The target is a bacterial DUF5659 domain-containing protein, possibly a single domain of it. Its binding site spans helices, strands and the loops between them, and mixes hydrophobic with charged side chains.

Target sequence: MHTQPNKITFPTDNFQLACYLISEAIPLHSVDKANPRRVVFVFEESEQRKALTQKFLAYKALVEPHRFFSAQKDLKQLIYQNR

The binder is an antibody Fv that starts as: VH: DVQLQESGPSLVKPSQTLSLTCSVTGDSSSIPLWSWIRKFPGNRLEYMGYVLLGSITAYNPSLKSRISITRDTSKNQYYLDLNSVTTEDTATYYCANGGFDYWGQGTLVTVSA VL: DIVLTQSPATLSVTPGNSVSLSCRASQSIDSYLHWYQQKSHESPRLLIKAASIRVSGIPSRFSGSGSGTDFTLSINSVETEDFGMYFCQQYDSRWRTFGGGTKLEIK

Predicted structure:
Amino acid sequence: MHTQPNKITFPTDNFQLACYLISEAIPLHSVDKANPRRVVFVFEESEQRKALTQKFLAYKALVEPHRFFSAQKDLKQLIYQNR
Amino acid sequence: DVQLQESGPSLVKPSQTLSLTCSVTGDSSSIPLWSWIRKFPGNRLEYMGYVLLGSITAYNPSLKSRISITRDTSKNQYYLDLNSVTTEDTATYYCANGGFDYWGQGTLVTVSA
Amino acid sequence: DIVLTQSPATLSVTPGNSVSLSCRASQSIDSYLHWYQQKSHESPRLLIKAASIRVSGIPSRFSGSGSGTDFTLSINSVETEDFGMYFCQQYDSRWRTFGGGTKLEIK
């Protein structure tokens, strides 16, 4: 049996995936802005998170539009708040 | 680092709204998710819900529409409102971040007539 | 919701002895389980992540094992500072739930 270092968190720099996961209520634990050209979103890992990511990558994701737009707006504000 | 502190009334009457504030000090700018958790007499813990980023919330289904978690970014404060309380809502209330690395000290709220 | 059942409710132990605390899930949660310690008048402290990964700074006498539905927190050679409450918490479902806790007390 092999240990997976990702059983706790799921990091991604994919902005659209991050918005989707947020809109589906996957907890976002942190946003790493150490590299301003590659912001990393660190989600809580779970089987639900994996399943949602598979749907997203297969172009089968469905979203509630207001939640998705709110996620996008809020996440952009967080990314660009440092001026 | 980051410090959290709960504040609000220690006694609330049944049918009223319980309102608590979580005040955050220190560098919290990279922390996107803030939660409320409560511990009942008898040591049972319940995750109540969170506010994520500016406006995204998720609430424990058992609390349904009784709960509201909001944020005031200008004051670096997070709020819990729990409507229509009963004596079963007597608990110690904690605020915490999403990863549970930072917790407040907890505040006991007693619901009694 | 996923129910976590912890046993025993209270565990009395003489310092120096070893103990095991049980957490059983109502359905498989893979390894998506955390363990917390809460001493009197303190906030919970995260001990073990993902069933078996000890948090940095936690003494090596604490260890976690199990997957699926049956999980164990082991404390080898209990010290006086270890007395208090221990909770398991699952994060496999979107709604986190906690076990009822085990009180570890001096015999």
């Amino acid at each position: 049996m092999h240990t997976q270092p990702n059983k706790i968190t799921f990091p991604t720099d994919n902005f659209q995936l991050a918005c989707y996961l947020i809109s589906e209520a996957i907890p976002l634990h942190s946003v790493d802005k150490a590299n301003p050209r590659r912001v990393v979103f660190v989600f809580e890992e779970s089987e639900q998170r994996k399943a949602l990511t598979q749907k997203f990558l297969a172009y089968k994701a469905l979203v509630e539009p207001h939640r998705f737009f709110s996620a996008q707006k809020d996440l952009k504000q967080l990314i660009y708040q440092n001026r | 680092d980051v410090q959290l502190q709960e504040s609000g009334p220690s006694l609330v009457k049944p049918s009223q709204t319980l309102s608590l504030t979580c005040s955050v000090t220190g560098d919290s700018s990279s922390i996107p998710l803030w939660s409320w958790i409560r511990k009942f007499p008898g040591n049972r813990l319940e995750y109540m819900g969170y506010v994520l980023l500016g406006s995204i919330t998720a609430y424990n289904p058992s609390l349904k529409s009784r709960i509201s978690i909001t944020r005031d970014t200008s004051k670096n404060q997070y709020y819990l409102d729990l409507n229509s309380v009963t004596t079963e809502d007597t608990a110690t209330y904690y605020c915490a971040n999403g990863g549970f690395d930072y917790w407040g000290q907890g505040t006991l709220v007693t619901v009694s007539a | 919701d996923i129910v976590l059942t912890q046993s025993p409710a209270t565990l009395s132990v003489t310092p120096g002895n070893s103990v095991s605390l049980s957490c059983r899930a109502s359905q498989s949660i893979d390894s998506y389980l955390h363990w917390y310690q809460q001493k009197s008048h303190e906030s919970p402290r995260l001990l073990i992540k993902a069933a078996s990964i000890r948090v940095s700074g936690i003494p090596s006498r604490f260890s976690g094992s199990g997957s699926g539905t049956d999980f164990t927190l082991s404390i080898n050679s209990v010290e006086t500072e270890d007395f208090g409450m221990y909770f398991c918490q699952q994060y496999d479902s979107r709604w986190r739930t906690f076990g009822g806790g085990t009180k570890l007390e001096i015999k």

All structures and binding outcomes here are computed from models of the complex, not measured. Numbering runs sequentially along each chain rather than by an antibody scheme. Binder residues are labelled heavy or light, and unlabelled residues belong to the target. Each trial edits the current lead, initially the starting design, and is compared with it.

## Trial 1

Heavy P32Y + L52N with light D30K + R96K ranks worse and is discarded. In CDR-H1, heavy Tyr32 reaches Val31 and Leu78 but leaves His29. In CDR-H2, heavy Asn52 trades packing on Ile22 and Leu28 for a hydrogen bond to the Ile26 backbone. Light Lys30 (CDR-L1) forfeits the salt bridge to Lys7, while light Lys96 (CDR-L3) preserves the one to Glu44. Heavy Leu53 also loses Leu75 and Leu78. These losses may outweigh the gains, but no single edit can be blamed.

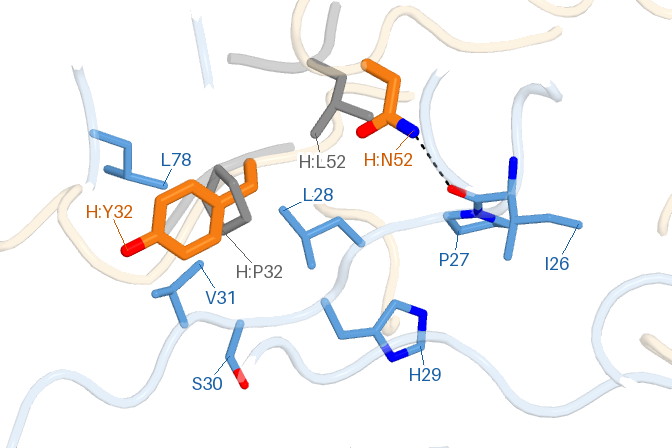
Heavy P32Y + L52N near target Ile26 through Val31 and Leu78, with old side chains gray, new ones orange and target residues blue. Each close-up shows one of several predicted models, with close polar atoms joined by dashes; the text goes by what most predictions agree on, which may be fewer bonds.

## Trial 2

Heavy G99P is predicted to be strongly advantageous and becomes the current lead. The CDR-H3 glycine only grazes His29, whereas proline packs against it. Heavy Leu52 and heavy Ile56 gain contact with Ala25, although the bonds from heavy Gly98 to His29 and light Asp30 to Lys7 disappear. Proline restricts the backbone, so it may both supply a compact packing surface and steady the loop.

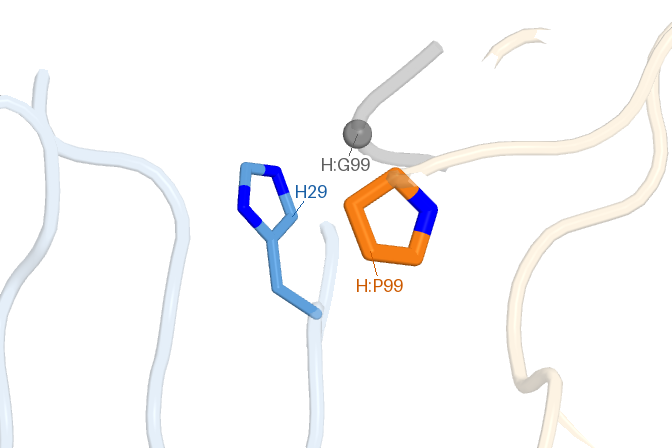
Heavy G99P beside target His29.

## Trial 3

Heavy L33Y + G54P underperforms in silico, leaving the lead unchanged. Heavy Tyr33 (CDR-H1) retains Pro27 and adds His29. Heavy Pro54 (CDR-H2) rests against Asp74 without glycine's backbone hydrogen bond, as expected of a residue with no amide hydrogen. Heavy Ile56 also loses Arg67. Either edit could be responsible.

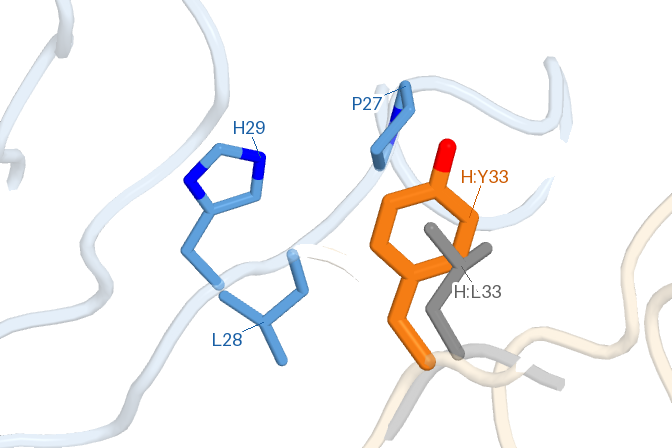
Heavy L33Y with target Pro27, Leu28 and His29.

## Trial 4

Heavy I56M + light D92Y ranks worse and is not kept. Heavy Met56 (CDR-H2) keeps isoleucine's contacts with Ile22, Ala25, Arg67 and Ala71 and adds Ser23. Light Tyr92 (CDR-L3) removes a like-charge pairing with Glu47 but loses the hydrogen bond to its backbone. With contacts also gained elsewhere, the decline has no clear structural explanation.

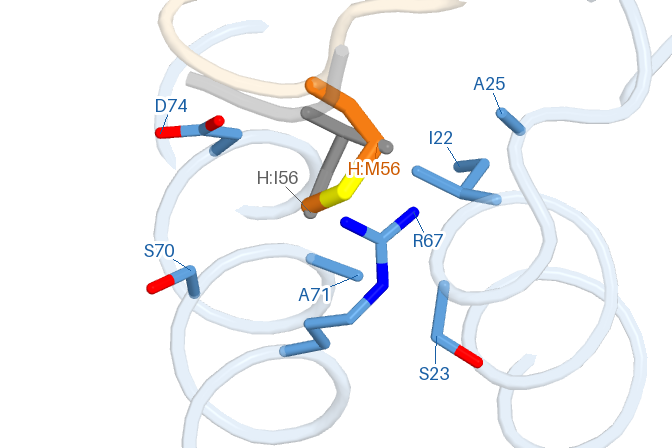
Heavy I56M among target Ile22, Ser23, Ala25, Arg67 and Ala71.

## Trial 5

Heavy S55R + T57K + P99K with light Y32W is predicted to be severely damaging and is dropped. In CDR-H2, heavy Arg55 forms a salt bridge with Asp74 but approaches the positive Lys73, and heavy Lys57 retains a backbone bond to Arg67. Heavy Lys99 still meets His29, without proline's rigidity. Light Trp32 (CDR-L1) loses tyrosine's hydrogen bond to Lys50 and its packing on Glu47. Any of these costs could outweigh the new salt bridge.

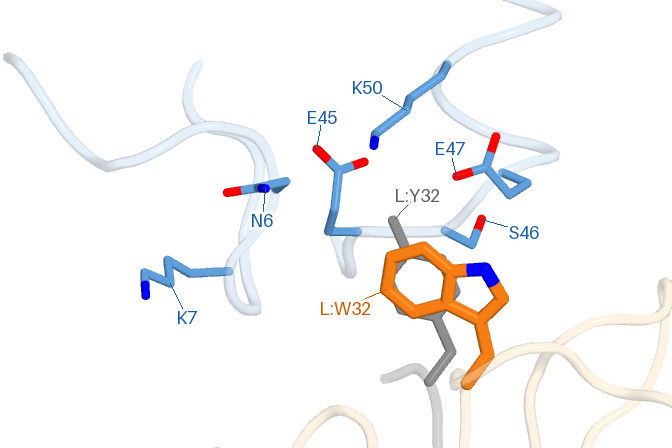
Light Y32W near target Glu45, Ser46, Glu47 and Lys50.

## Trial 6

Heavy P32F + G54S outperforms the current lead in silico and replaces it. Heavy Phe32 extends proline's contacts with Leu28 and His29 to Ser30, Val31 and Leu78, while heavy Ser54 preserves the backbone bond to Asp74. An aromatic ring plausibly suits this largely hydrophobic patch, although the serine may share the credit.

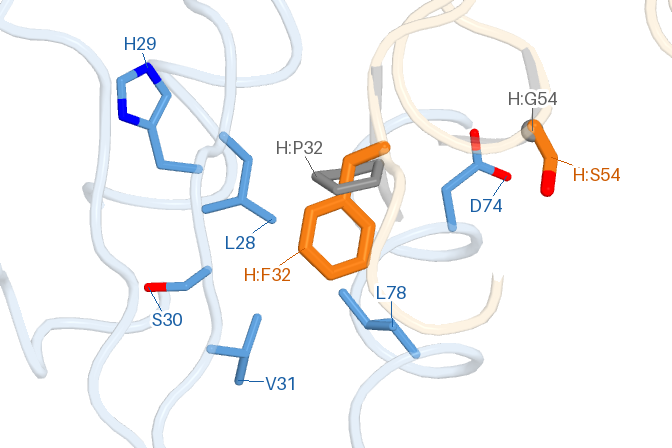
Heavy P32F + G54S with target Leu28 through Val31, Asp74 and Leu78.

## Trial 7

Heavy L52N + F100Y ranks about level, so the lead stays. Heavy Asn52 exchanges packing on Ile22, Ala25 and Pro27 for a hydrogen bond to the Ile22 backbone, and heavy Tyr50 picks up Pro27. Heavy Tyr100 (CDR-H3) merely brushes Glu44, where phenylalanine has no stable contact. The polar gain may roughly offset the lost packing.

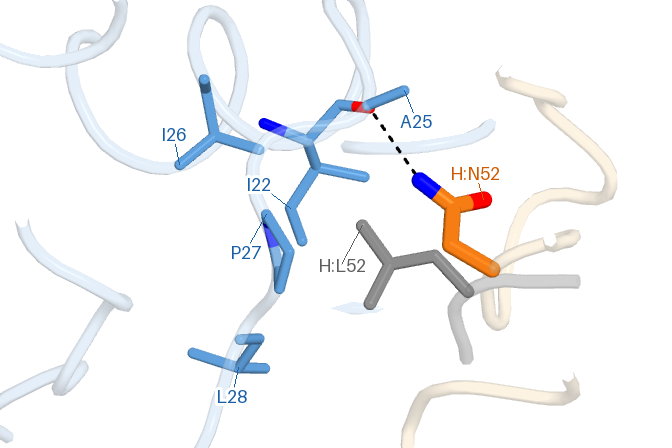
Heavy L52N near target Ile22, Ala25 and Pro27.

## Trial 8

Light D92N + S93N is predicted to be tolerated, with no gain, and is not adopted. Light Asn92 sheds the negative charge beside Glu47 and makes backbone-to-backbone bonds with Glu47 and Gln48. Its CDR-L3 neighbour, light Asn93, packs on Gln48, which serine only skims. These apparent improvements do not show in the ranking.

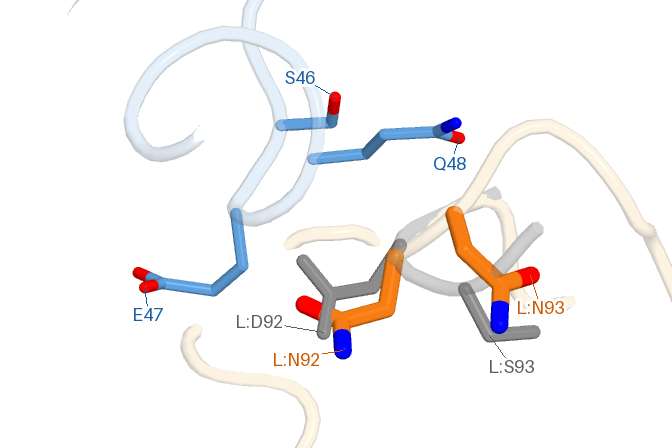
Light D92N + S93N beside target Ser46, Glu47 and Gln48.

## Trial 9

Heavy P99W + light S31N ranks far worse and is set aside. Heavy Trp99 hydrogen-bonds to His29 and spreads onto Ile8, Thr9 and Glu44, while heavy Leu53 loses Leu75. Light position 31 (CDR-L1) has no persistent contact either way. Suspicion therefore falls on the tryptophan, whose wider reach may not compensate for losing proline's compact, constrained shape.

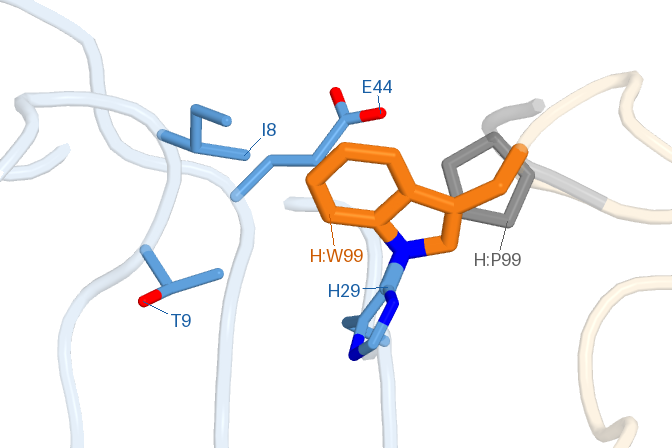
Heavy P99W among target Ile8, Thr9, His29 and Glu44.

## Trial 10

Heavy L33V + L52N with light I53T + W95H is predicted to be advantageous and is carried forward. Heavy Val33 retains Pro27, and light Thr53 (CDR-L2) retains Ile8, each with a smaller side chain. Heavy Asn52 again swaps packing for a bond to the Ile22 backbone, and heavy Leu53 shifts from Leu75 to Leu78. Light position 95 (CDR-L3) makes no stable contact before or after. Since L52N brings no gain in trial 7, the other edits or the combination may be responsible.

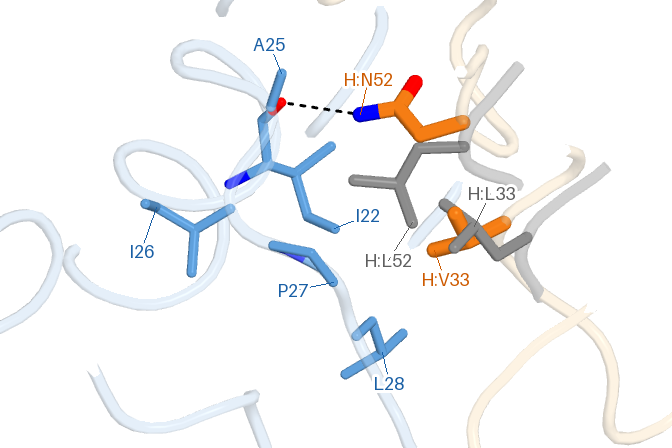
Heavy L33V + L52N near target Ile22, Ala25 and Pro27.

## Trial 11

Heavy S54T + I56L with light D30N + T53D underperforms in silico and is discarded. Heavy Thr54 packs on Ile22, Ala71 and Asp74 but lacks serine's hydrogen bond to Asp74. Heavy Leu56 withdraws from Ile22 and Ala25. Light Asn30 trades a salt bridge with Lys50 for hydrogen bonds to Asn6 and Glu47, and light Asp53 sets a charge against hydrophobic Ile8. Each is a plausible cost.

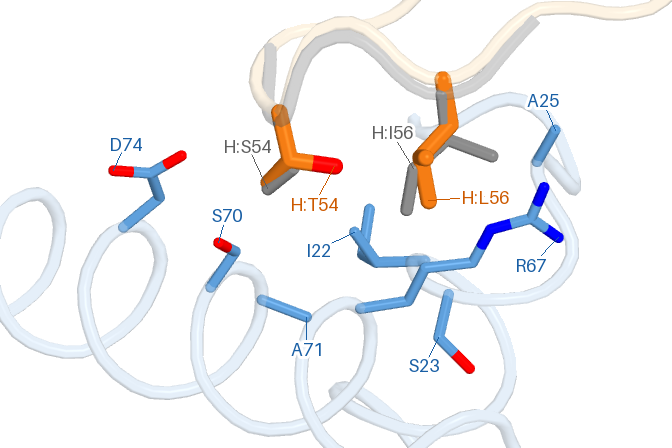
Heavy S54T + I56L near target Ile22, Ala25, Arg67, Ala71 and Asp74.

## Trial 12

Heavy F32Y + light R96Q ranks far worse, and the lead is retained. The complex cannot be modelled with confidence, so the new contacts are unknown. Glutamine cannot reproduce the salt bridge from light Arg96 to Glu44, and tyrosine adds a hydroxyl to the ring that lies against Leu28, Val31 and Leu78. Either change could matter.

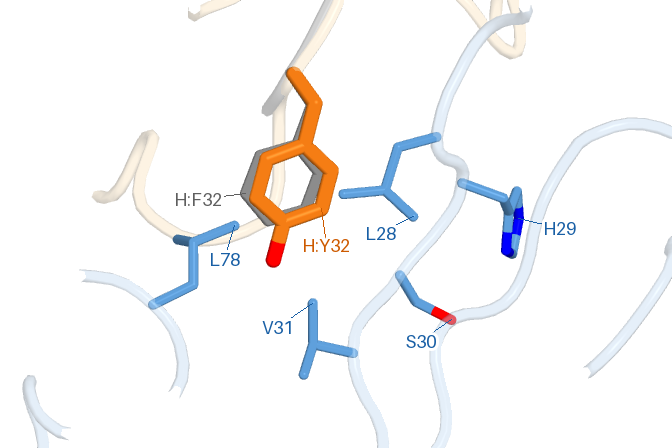
Heavy F32Y with target Leu28 through Val31 and Leu78.

## Trial 13

Heavy S54A + light D92N makes no appreciable difference in silico and is not kept. Heavy Ala54 loses the hydrogen bond to Asp74 but packs on it and Ala71, and bonds to Ser70 through its backbone. Light Asn92 keeps the backbone pairing with Glu47 and Gln48. The serine hydroxyl thus appears replaceable.

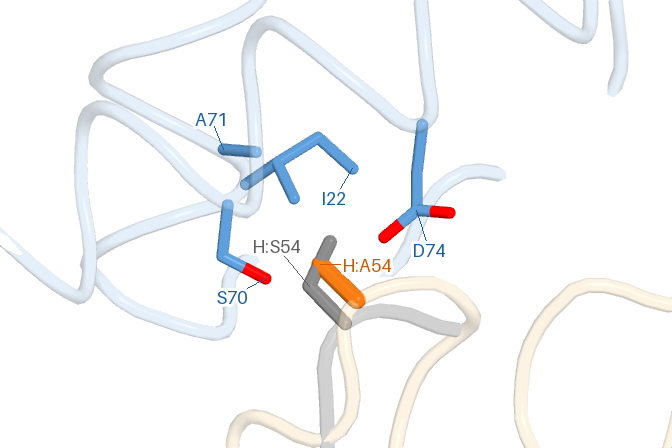
Heavy S54A near target Ser70, Ala71 and Asp74.

## Trial 14

Light D92K is predicted to be tolerated but does not displace the lead. Lysine, like aspartate, packs on Glu47 and pairs with the Glu47 and Gln48 backbone, and no salt bridge appears. Main-chain contact probably explains why reversing the charge matters so little.

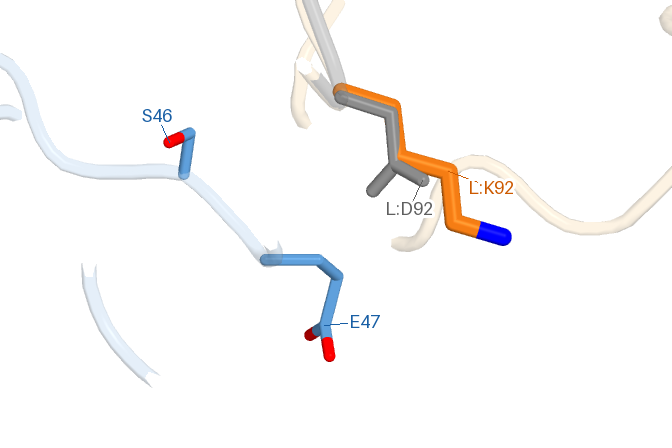
Light D92K beside target Ser46 and Glu47.

## Trial 15

Light S52K ranks about the same and is not adopted. The CDR-L2 serine hydrogen-bonds to Asn6, whereas lysine finds no lasting partner. That bond seems to contribute little.

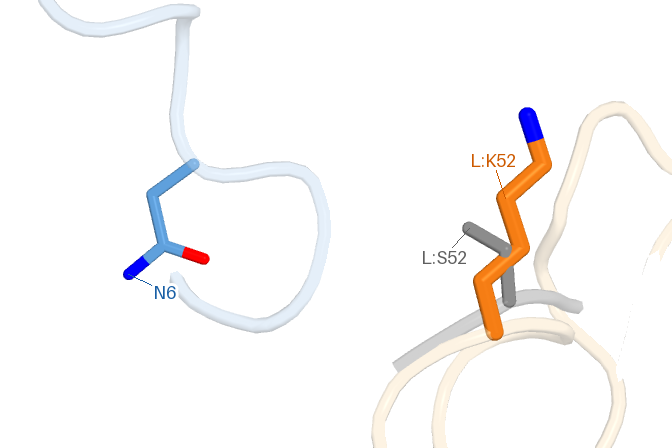
Light S52K near target Asn6.

## Trial 16

Heavy L53S + S54A with light T53G + S93P is predicted to be highly damaging and is dropped. Heavy Ser53 gains a hydrogen bond to Asp74 but abandons Ile22 and Leu78, and heavy Ala54 only packs on Asp74. Light Gly53 and light Pro93 scarcely reach Ile8 and Gln48, respectively, and light Asp92 loses its backbone-to-backbone pairing. Since S54A is tolerated in trial 13, lost hydrophobic packing and a disturbed CDR-L3 are likelier causes.

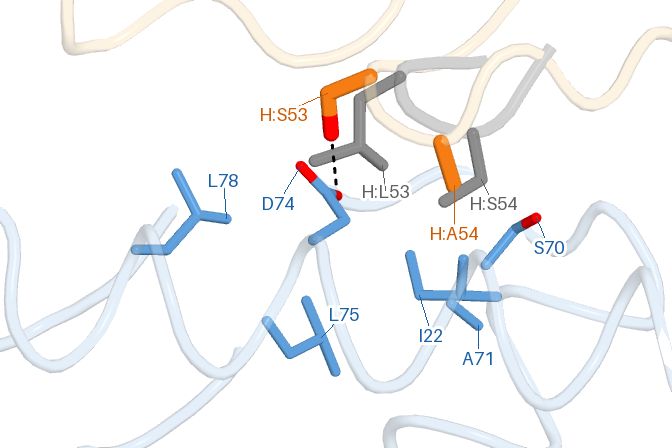
Heavy L53S + S54A near target Ile22, Ser70, Asp74 and Leu78.

## Trial 17

Heavy G98V with light D30S + D92N + S93N ranks level with the current lead, which stands. Heavy Val98 (CDR-H3) reaches Pro27, where glycine has no steady contact. Light Ser30 gives up the Lys50 salt bridge but replaces a like-charge approach to Glu47 with a hydrogen bond. Light Asn92 and light Asn93 preserve the existing contacts with Glu47 and Gln48. Gains and losses may cancel.

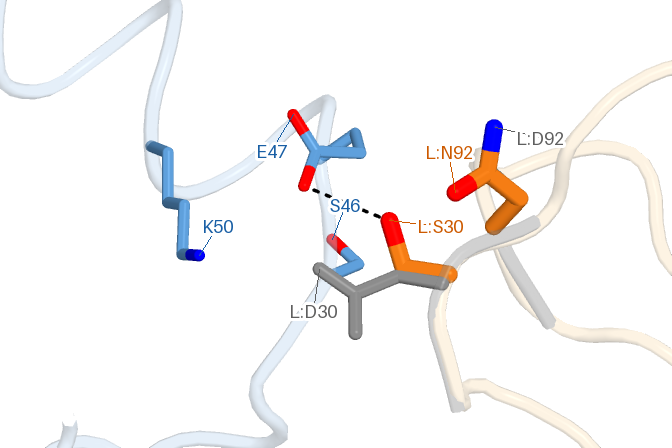
Light D30S + D92N near target Ser46, Glu47 and Lys50.

## Final design

The best design comes from trial 10. It carries heavy P32F + L33V + L52N + G54S + G99P and light I53T + W95H, ranks far better than the start, and has a confidently predicted interface.

Final sequence: VH: DVQLQESGPSLVKPSQTLSLTCSVTGDSSSIFVWSWIRKFPGNRLEYMGYVNLSSITAYNPSLKSRISITRDTSKNQYYLDLNSVTTEDTATYYCANGPFDYWGQGTLVTVSA VL: DIVLTQSPATLSVTPGNSVSLSCRASQSIDSYLHWYQQKSHESPRLLIKAASTRVSGIPSRFSGSGSGTDFTLSINSVETEDFGMYFCQQYDSRHRTFGGGTKLEIK

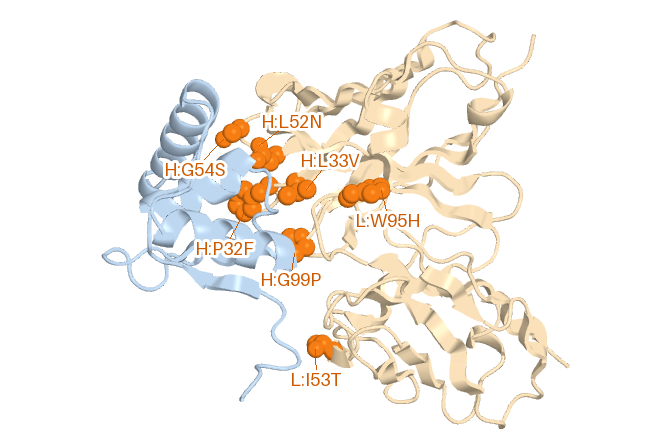
The whole final complex, with the target pale blue, the binder pale orange and side chains that differ from the start as orange spheres.

## What the target wants

On the heavy chain, the predictions favor proline at 99 against His29, the only gain traced to a single edit. They also favor phenylalanine at 32 over Leu28, Val31 and Leu78, a compact aliphatic residue at 33 on Pro27, and leucine at 53 and isoleucine at 56 around Ile22. A small residue suits heavy 54 beside Asp74, and heavy 52 accepts leucine or asparagine.

On the light chain, the favored pattern is arginine at 96 against Glu44, tyrosine at 32 along Glu45 through Glu47 and Lys50, and threonine or isoleucine at 53 on Ile8. CDR-L3 pairs with the Glu47 and Gln48 backbone, and light Arg94 bridges to Glu24, although that arginine is never varied. Light 92 accepts aspartate, asparagine or lysine.

The predictions caution against large residues at heavy 99, tyrosine at heavy 32, removing the side-chain packing at position 53 of either chain, proline at heavy 54 or light 93, and neutralizing light 96. These warnings rest on combined edits and remain tentative. Added contacts alone do not ensure better predicted binding.